# Refining a minibinder against a bacterial N-acetyltransferase

A glutamate on a loop of a bacterial N-acetyltransferase sat at a busy junction of this binding site, met by both backbone and side chains of a 73-residue minibinder. Nearby lay strand edges available for backbone pairing and a patch of hydrophobic residues.

Target sequence: MIHPLADVQSQKIGEGTTIWQFCVVLKNAAIGKNCNINCQVFIENKVVIGDNVTIKPGVQIWDGITVEDDVFIGPNVTFTNDLFPKSKNQNFNLKETIIKKELQ

Starting binder: SNSPPRPVFVDVEIDGEEVRVRIRSVVKLKKGESRSIVKNVRLEDGRRVLAIFRARRIKDGYVVVLIGVHLVN

The two are predicted to dock like this:
């Protein structure tokens, strides 16, 4: 269900997904099945949201973000215009993981 | 194209705890493409965090780095 007070411009909305009032979903965004997009959520163009995702109110999802299936995003989580300041995150280390493709 | 993507596993350290995270969307990256991938991770103490990874396609695979964490609770 798309709430009548939501501005949903995308046609790529999966079955069973609810989008609540005052959301804005731009034209090229894709949202999977059975999502619950709470009020006042902004979703930009180059965004992919998987299945069974819950987004609480006041979240903005910018271009270049993919949200995996079954993810819960709490209220007012902010993804900045520089997705994260590299030096500001507490309690974790920046560690690159290199994953090789299977040779076949 | 409708086949489920194979997961990749990333070992990260969050709040002093080593956690193996399963990510499925990395295999959809085109050559040279980078995206930010958002995933929940549950810690041993029961806390749920929102982890943000930067993933980049390279010649023979992928480079994935944890770039941010938000407490969900």
């Amino acid at each position: 269900m798309i709430h009548p007070l939501a501005d949903v411009q995308s046609q790529k909305i999966g079955e069973g997904t609810t989008i609540w009032q005052f959301c804005v979903v731009l034209k090229n965004a894709a949202i999977g099945k059975n999502c619950n997009i709470n009020c006042q959520v902004f979703i930009e163009n180059k965004v992919v949201i998987g299945d069974n995702v819950t987004i609480k109110p006041g979240v903005q999802i910018w271009d270049g973000i993919t949200v995996e299936d079954d993810v819960f995003i709490g209220p007012n989580v902010t993804f900045t215009n520089d997705l994260f300041p590299k030096s500001k995150n507490q309690n974790f280390n920046l560690k690159e993981t290199i994953i090789k493709k299977e040779l076949q | 194209s409708n086949s489920p993507p194979r997961p990749v596993f990333v070992d990260v350290e969050i709040d002093g705890e080593e956690v193996r995270v399963r990510i499925r969307s990395v295999v959809k990256l085109k050559k040279g493409e980078s995206r930010s991938i958002v995933k929940n991770v549950r810690l041993e103490d029961g806390r749920r965090v929102l982890a943000i990874f930067r993933a980049r396609r390279i010649k023979d695979g992928y480079v994935v780095v944890l770039i941010g964490v938000h407490l969900v609770n």

All structures and binding effects here were computed, and would need confirming by experiment. Each candidate added mutations to the running best, initially the starting binder.

## Candidate 1: K39R and R48A

With K39R and R48A, the binder was predicted to fall far short of the running best. Binder Lys39 had packed against target Glu68, and binder Arg48 against target Phe72. Alanine would remove most of the latter surface, but the variant had no reliable pose from which to read new contacts.

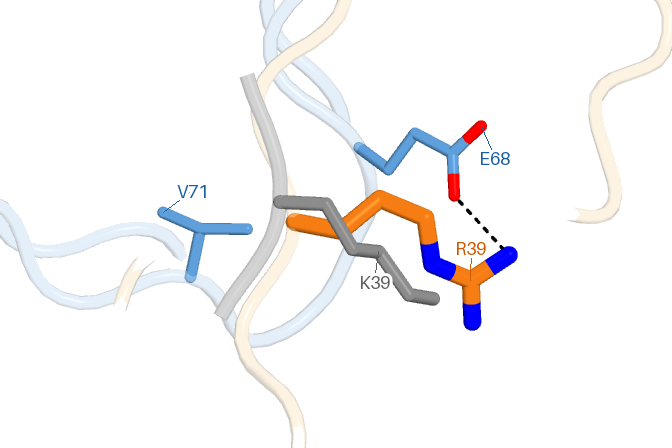
K39R beside target Glu68 and Val71, with the old side chain gray, the new one orange and target residues blue. Dashes in these pictures mark polar contacts in a single prediction; a bond that most other predictions lack is treated as absent in the text.

## Candidate 2: V38L and R57E

Predicted binding after V38L and R57E was better than that of the running best. On binder strand 3, leucine kept valine's backbone hydrogen bonds to target Thr66 and Glu68 and its packing against Val67 and Phe79, while also reaching Ile65. On strand 4, binder Arg57 had placed a positive charge near target Lys101; glutamate formed a salt bridge instead. Either change could have helped, and both were carried forward.

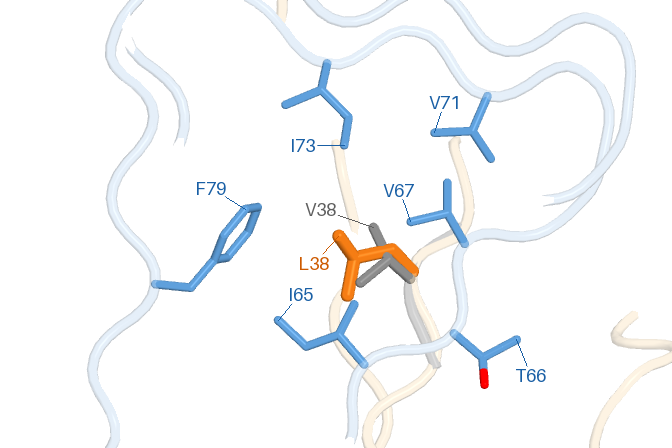
V38L among target Ile65, Thr66, Val67, Val71, Ile73 and Phe79.

## Candidate 3: I23L and S36N

When I23L and S36N were introduced, modelled binding improved. Binder Ile23 on strand 2 had only grazed target Glu68, whereas the differently branched leucine packed against it. Binder Asn36 kept serine's backbone bonds to target Gly64 and Thr66. The new packing was a possible explanation, though neither mutation was tested alone. This became the running best.

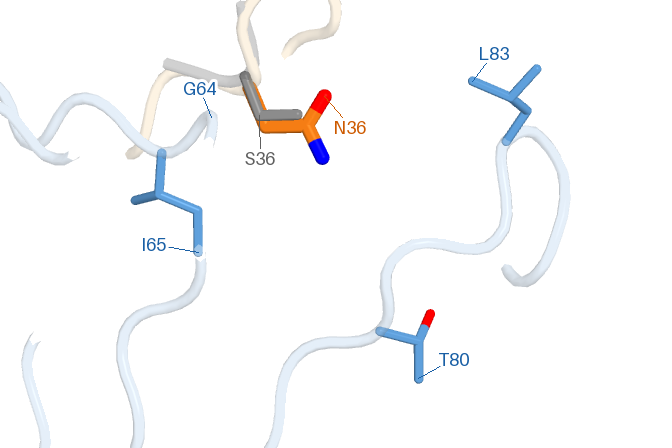
S36N near target Gly64, Ile65, Thr80 and Leu83.

## Candidate 4: R6E and Y62W

R6E with Y62W was predicted to leave affinity about the same. Glutamate lost the loop arginine's contact with target Glu102. On strand 5, tryptophan reproduced tyrosine's backbone pairing with target Ile99 and packing against Ile99 and Lys101. Binder Ile52 gained contact with target Leu83, while binder Asp15 lost its backbone bond to target Asn91. The running best was retained.

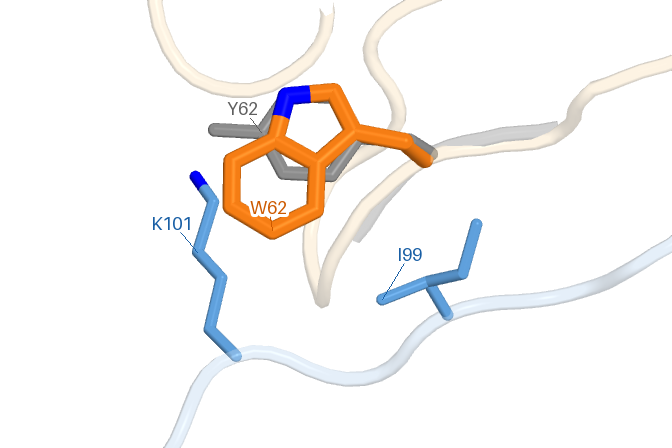
Y62W beside target Ile99 and Lys101.

## Candidate 5: R48S and V63E

The binder carrying R48S and V63E underperformed the running best in the prediction. Serine lost arginine's packing against target Phe72. Glutamate, like valine, touched target Glu96, but brought negative charges together. Those costs apparently outweighed new contacts with target Ile98 and Asn93.

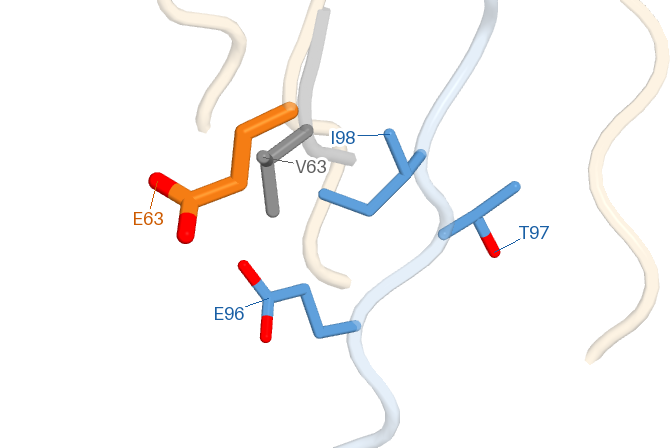
V63E near target Glu96, Thr97 and Ile98.

## Candidate 6: S25D and V65F

Computed binding after S25D and V65F was far worse. Binder Ser25 had hydrogen-bonded to target Glu68; aspartate lost those bonds, plausibly through repulsion. Phenylalanine kept valine's contact with target Glu96 but lost Leu94. Binder Glu57's salt bridge to target Lys101 also disappeared.

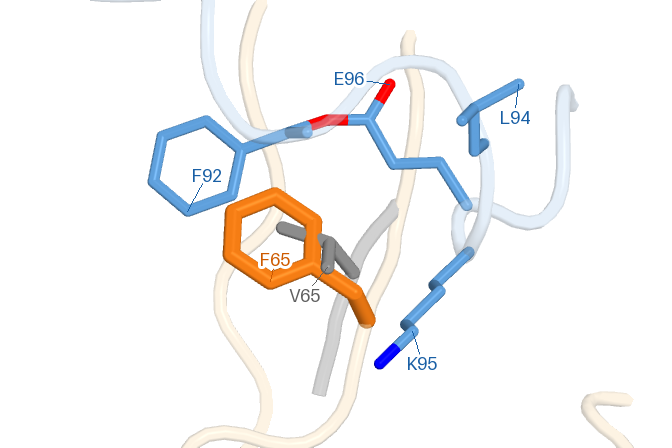
V65F near target Phe92, Leu94, Lys95 and Glu96.

## Candidate 7: I37L and V69D

When I37L and V69D were introduced, predicted binding declined sharply. Leucine packed against target Thr66 instead of Glu68. Aspartate lost valine's light contact with target Gln90 and Phe92, and the binder's backbone bond to Asn91 vanished. Both mutations removed β-branched residues, which favor strands, so the binder's sheet may have suffered.

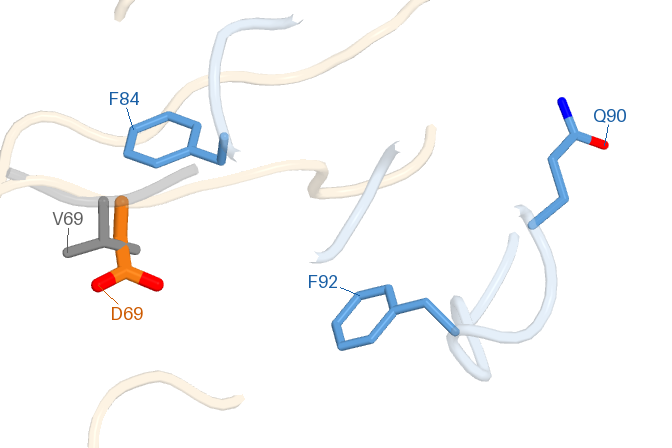
V69D near target Phe84, Gln90 and Phe92.

## Candidate 8: R24E and I52F

R24E with I52F was predicted to reduce affinity greatly. Binder position 24 kept its backbone bond to target Glu68, but now placed negative charge near target Asp69. Phenylalanine retained isoleucine's contact with target Phe79 and added Pro85. Repulsion or the ring's bulk could have been responsible.

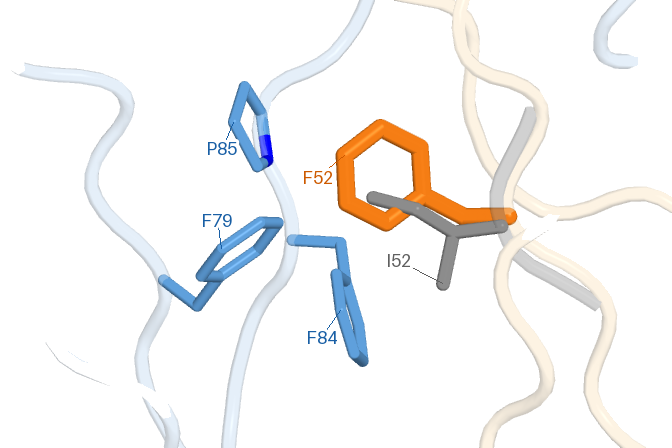
I52F near target Phe79, Phe84 and Pro85.

## Candidate 9: R24S and N36I

With R24S and N36I, the modelled binder fell well behind the running best. Both positions kept their backbone bonds, and isoleucine added packing against target Ile65 and Phe84. These contacts did not explain the decline, although losing arginine near an acidic target loop might have mattered.

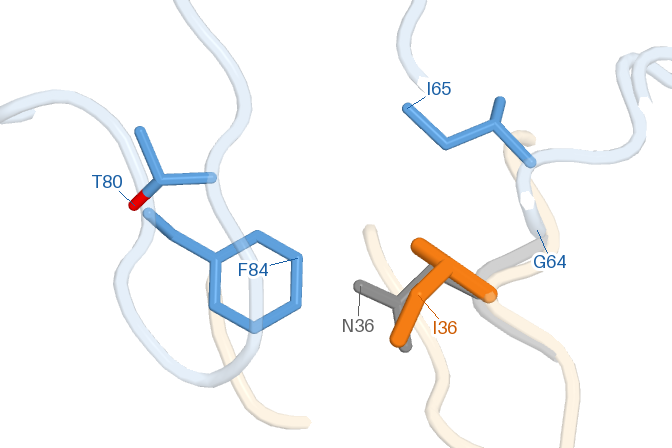
N36I near target Gly64, Ile65, Thr80 and Phe84.

## Candidate 10: R35Y and L66T

Predicted binding after R35Y and L66T was much worse. Binder Arg35 had hydrogen-bonded to target Thr66 and the backbone of Lys46 and Ile65, a network tyrosine could hardly reproduce. Binder Leu66 had packed against target Phe92, and threonine is shorter and more polar. The variant's pose was too uncertain to assign contacts.

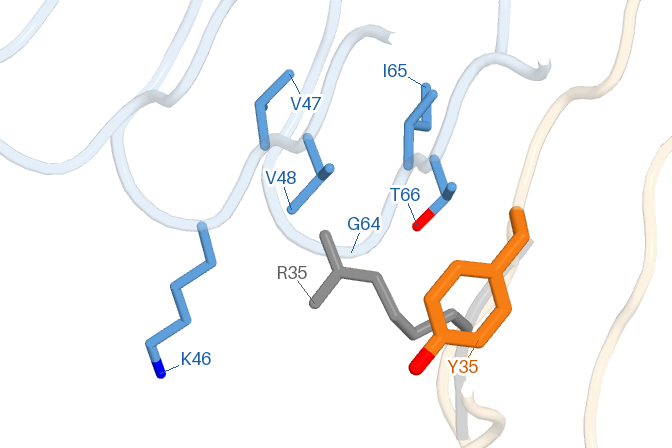
R35Y, overlaid on the earlier design's pose, near target Lys46, Val47, Val48, Gly64, Ile65 and Thr66.

## Candidate 11: V8E and V64H

When V8E and V64H were introduced, computed binding dropped steeply. Both valines had packed against target Ile99. Histidine kept that contact and the backbone bond to target Thr97, but glutamate made no lasting contact. Binder Leu23 also left target Glu68. Polar replacements probably suited the hydrophobic Ile99 poorly.

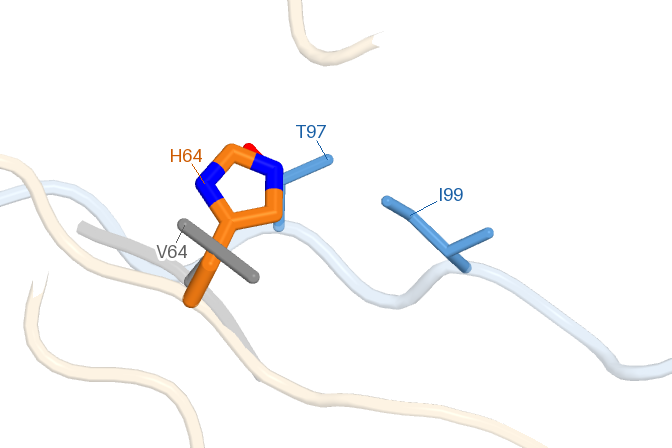
V64H beside target Thr97 and Ile99.

## Candidate 12: L38F and G68A

L38F with G68A was predicted to reduce affinity. Phenylalanine kept leucine's partners, and alanine only brushed target Pro85 and Phe92, much as glycine had brushed Phe92. Elsewhere, the binder lost packing against target Gly64 and Ile73 and its bond to Asn91, suggesting that added bulk disturbed the fit.

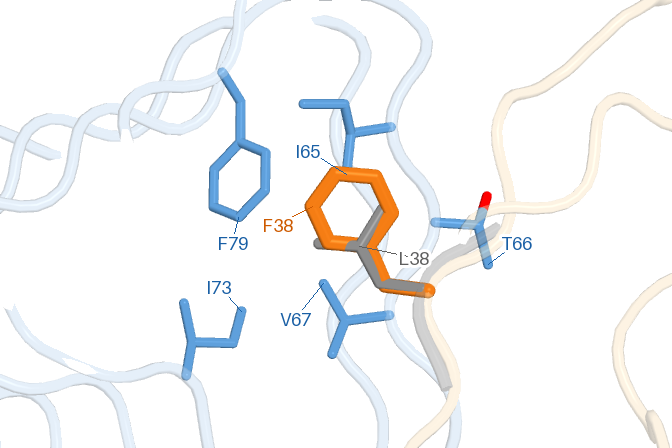
L38F among target Ile65, Thr66, Val67, Ile73 and Phe79.

## Candidate 13: L38A and Y62W

The binder with L38A and Y62W was predicted to underperform the running best by a wide margin. Alanine kept the backbone pairing and contact with target Val67, but lost Ile65 and Phe79. Binder Glu57 also stopped packing against target Lys101. Tryptophan again kept tyrosine's contacts and had been tolerated in candidate 4, making the shortened side chain the likelier cause.

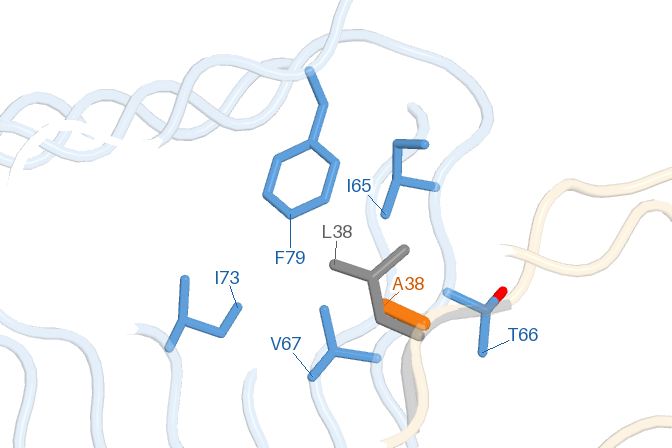
L38A among target Ile65, Thr66, Val67, Ile73 and Phe79.

## Candidate 14: R6Q and D15P

Modelled binding after R6Q and D15P was far weaker. Glutamine lost contact with target Glu102, proline lost the backbone bond to target Asn91, and binder Leu23 left target Glu68. Candidate 4 had tolerated the first two losses, so proline's rigidity may have done further harm by reshaping its loop.

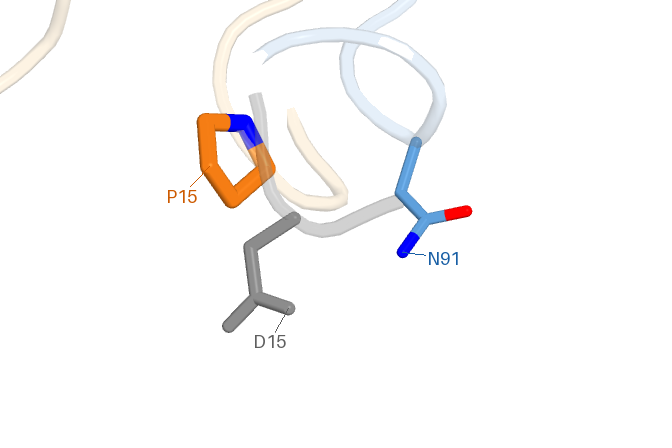
D15P beside target Asn91.

## Candidate 15: F9Y and L38Y

When F9Y and L38Y were introduced, predicted binding declined. Binder position 9 still only grazed target Thr97, and binder Tyr38 kept all of leucine's partners. The contacts offered no explanation, but the result echoed candidate 12: a ring may fit this hydrophobic patch less well than leucine.

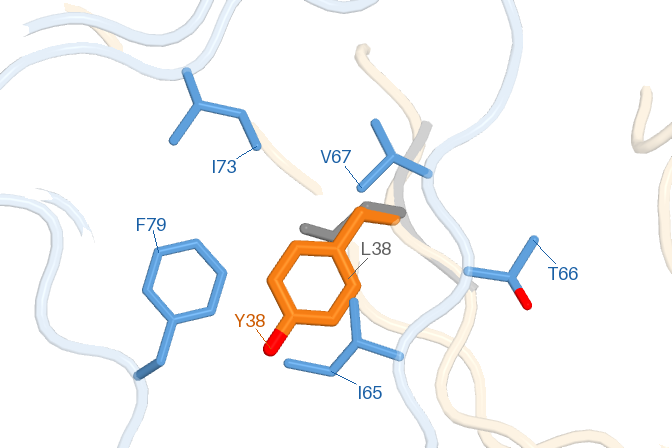
L38Y among target Ile65, Thr66, Val67, Ile73 and Phe79.

## Candidate 16: R35Q and I67Y

R35Q with I67Y was predicted to weaken affinity substantially. Glutamine still bonded to target Thr66 but lost arginine's bonds to the Lys46 and Ile65 backbone. Tyrosine traded light contacts with target Leu83 and Phe92 for packing against Phe84. Gains, including a salt bridge from binder Glu33 to target Lys46, apparently could not offset the broken network and lost packing on target Lys101.

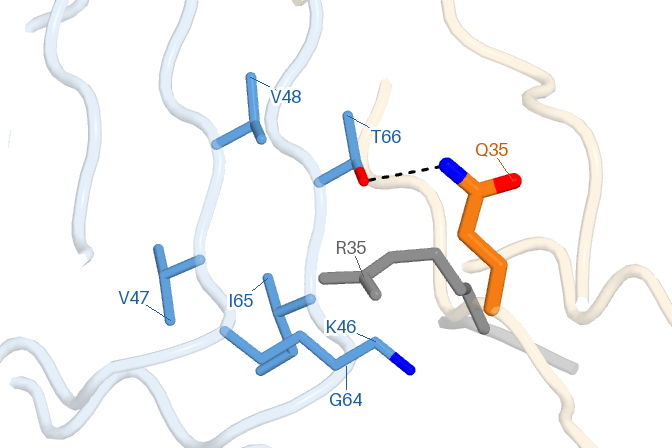
R35Q near target Lys46, Val47, Val48, Gly64, Ile65 and Thr66.

## Candidate 17: R24Q and L66A

With R24Q and L66A, the binder was computed to underperform the running best. Glutamine kept the backbone bond to target Glu68, and alanine still touched target Phe92. The partners were unchanged, but the lost positive charge or smaller hydrophobic surface may have mattered.

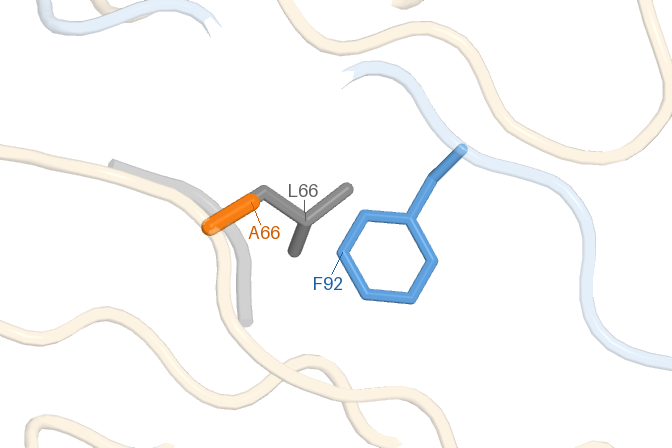
L66A beside target Phe92.

## Candidate 18: I14L and I37V

Predicted binding after I14L and I37V was far worse. Leucine exchanged a faint contact with target Asn91 for packing against Phe92, while valine kept isoleucine's contact with target Glu68. Nothing in these contacts accounted for so large a decline.

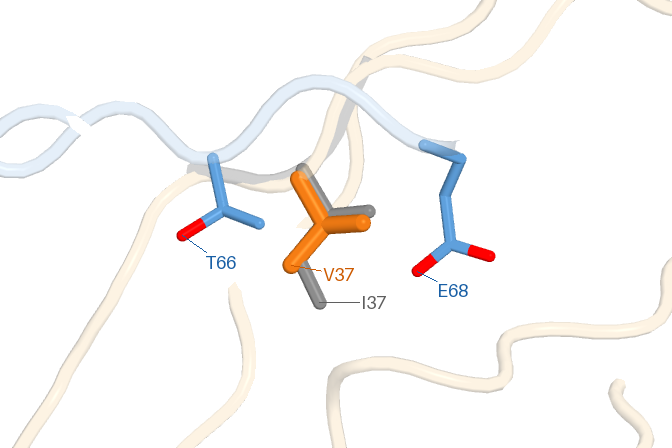
I37V beside target Thr66 and Glu68.

## Candidate 19: L23M and E57R

When L23M and E57R were introduced, modelled binding fell sharply. Methionine only skimmed target Glu68, where leucine had packed. Arginine replaced the salt bridge to target Lys101 with a like-charge pairing. Two contacts gained earlier were thus undone together, leaving their separate contributions unknown.

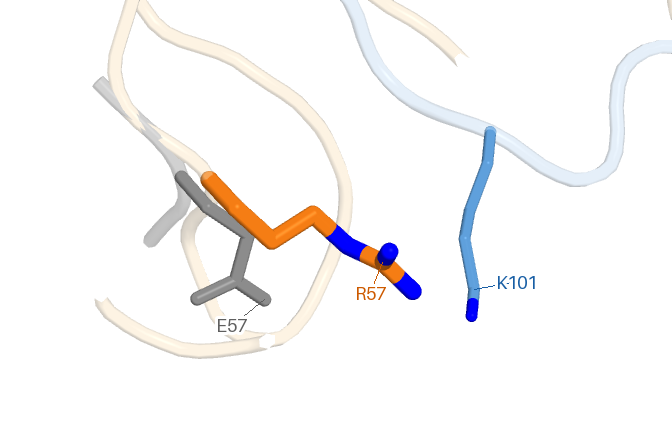
E57R beside target Lys101.

## The resulting design

Candidate 3 was the overall best, carrying I23L, S36N, V38L and R57E. It had a confidently modelled interface and was predicted to bind far better than the starting binder.

Final binder: SNSPPRPVFVDVEIDGEEVRVRLRSVVKLKKGESRNILKNVRLEDGRRVLAIFRAREIKDGYVVVLIGVHLVN

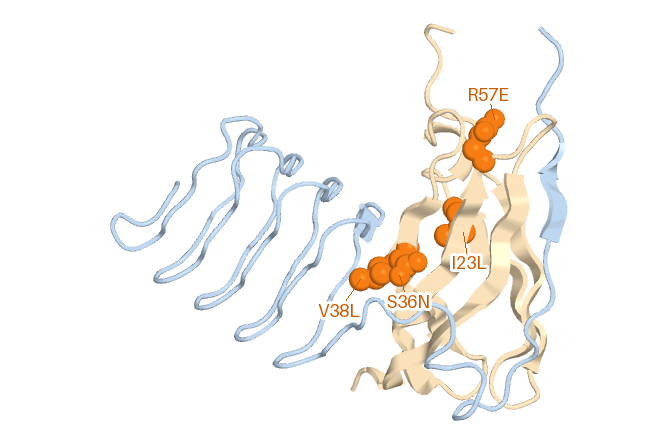
The final complex, with the target pale blue, the binder pale orange and side chains that differ from the start as orange spheres.

## What this target wants from a binder

The predictions favored a binder that paired its backbone with two target stretches: Gly64 to Glu68 through binder positions 36 and 38, and Thr97 to Lys101 through positions 60, 62 and 64. Because mutations came in pairs, the side-chain preferences remained inferences.

At binder position 38, leucine best suited target Ile65, Val67 and Phe79. Binder Arg35 supplied hydrogen bonds to the target backbone, Glu57 complemented target Lys101, and Arg48 covered target Phe72. Around target Glu68, the favored binder residues were Leu23, Arg24, Ser25 and Ile37. Valines at binder positions 8 and 64 suited target Ile99, as Leu66 suited target Phe92.

The predictions argued against acidic residues near target Glu68, Asp69 or Glu96, positive charge facing Lys101, alanine or aromatic rings at binder position 38, and proline at binder position 15. Extra contacts alone were not enough: the favored design matched side-chain size and charge to the target while preserving its backbone pairing.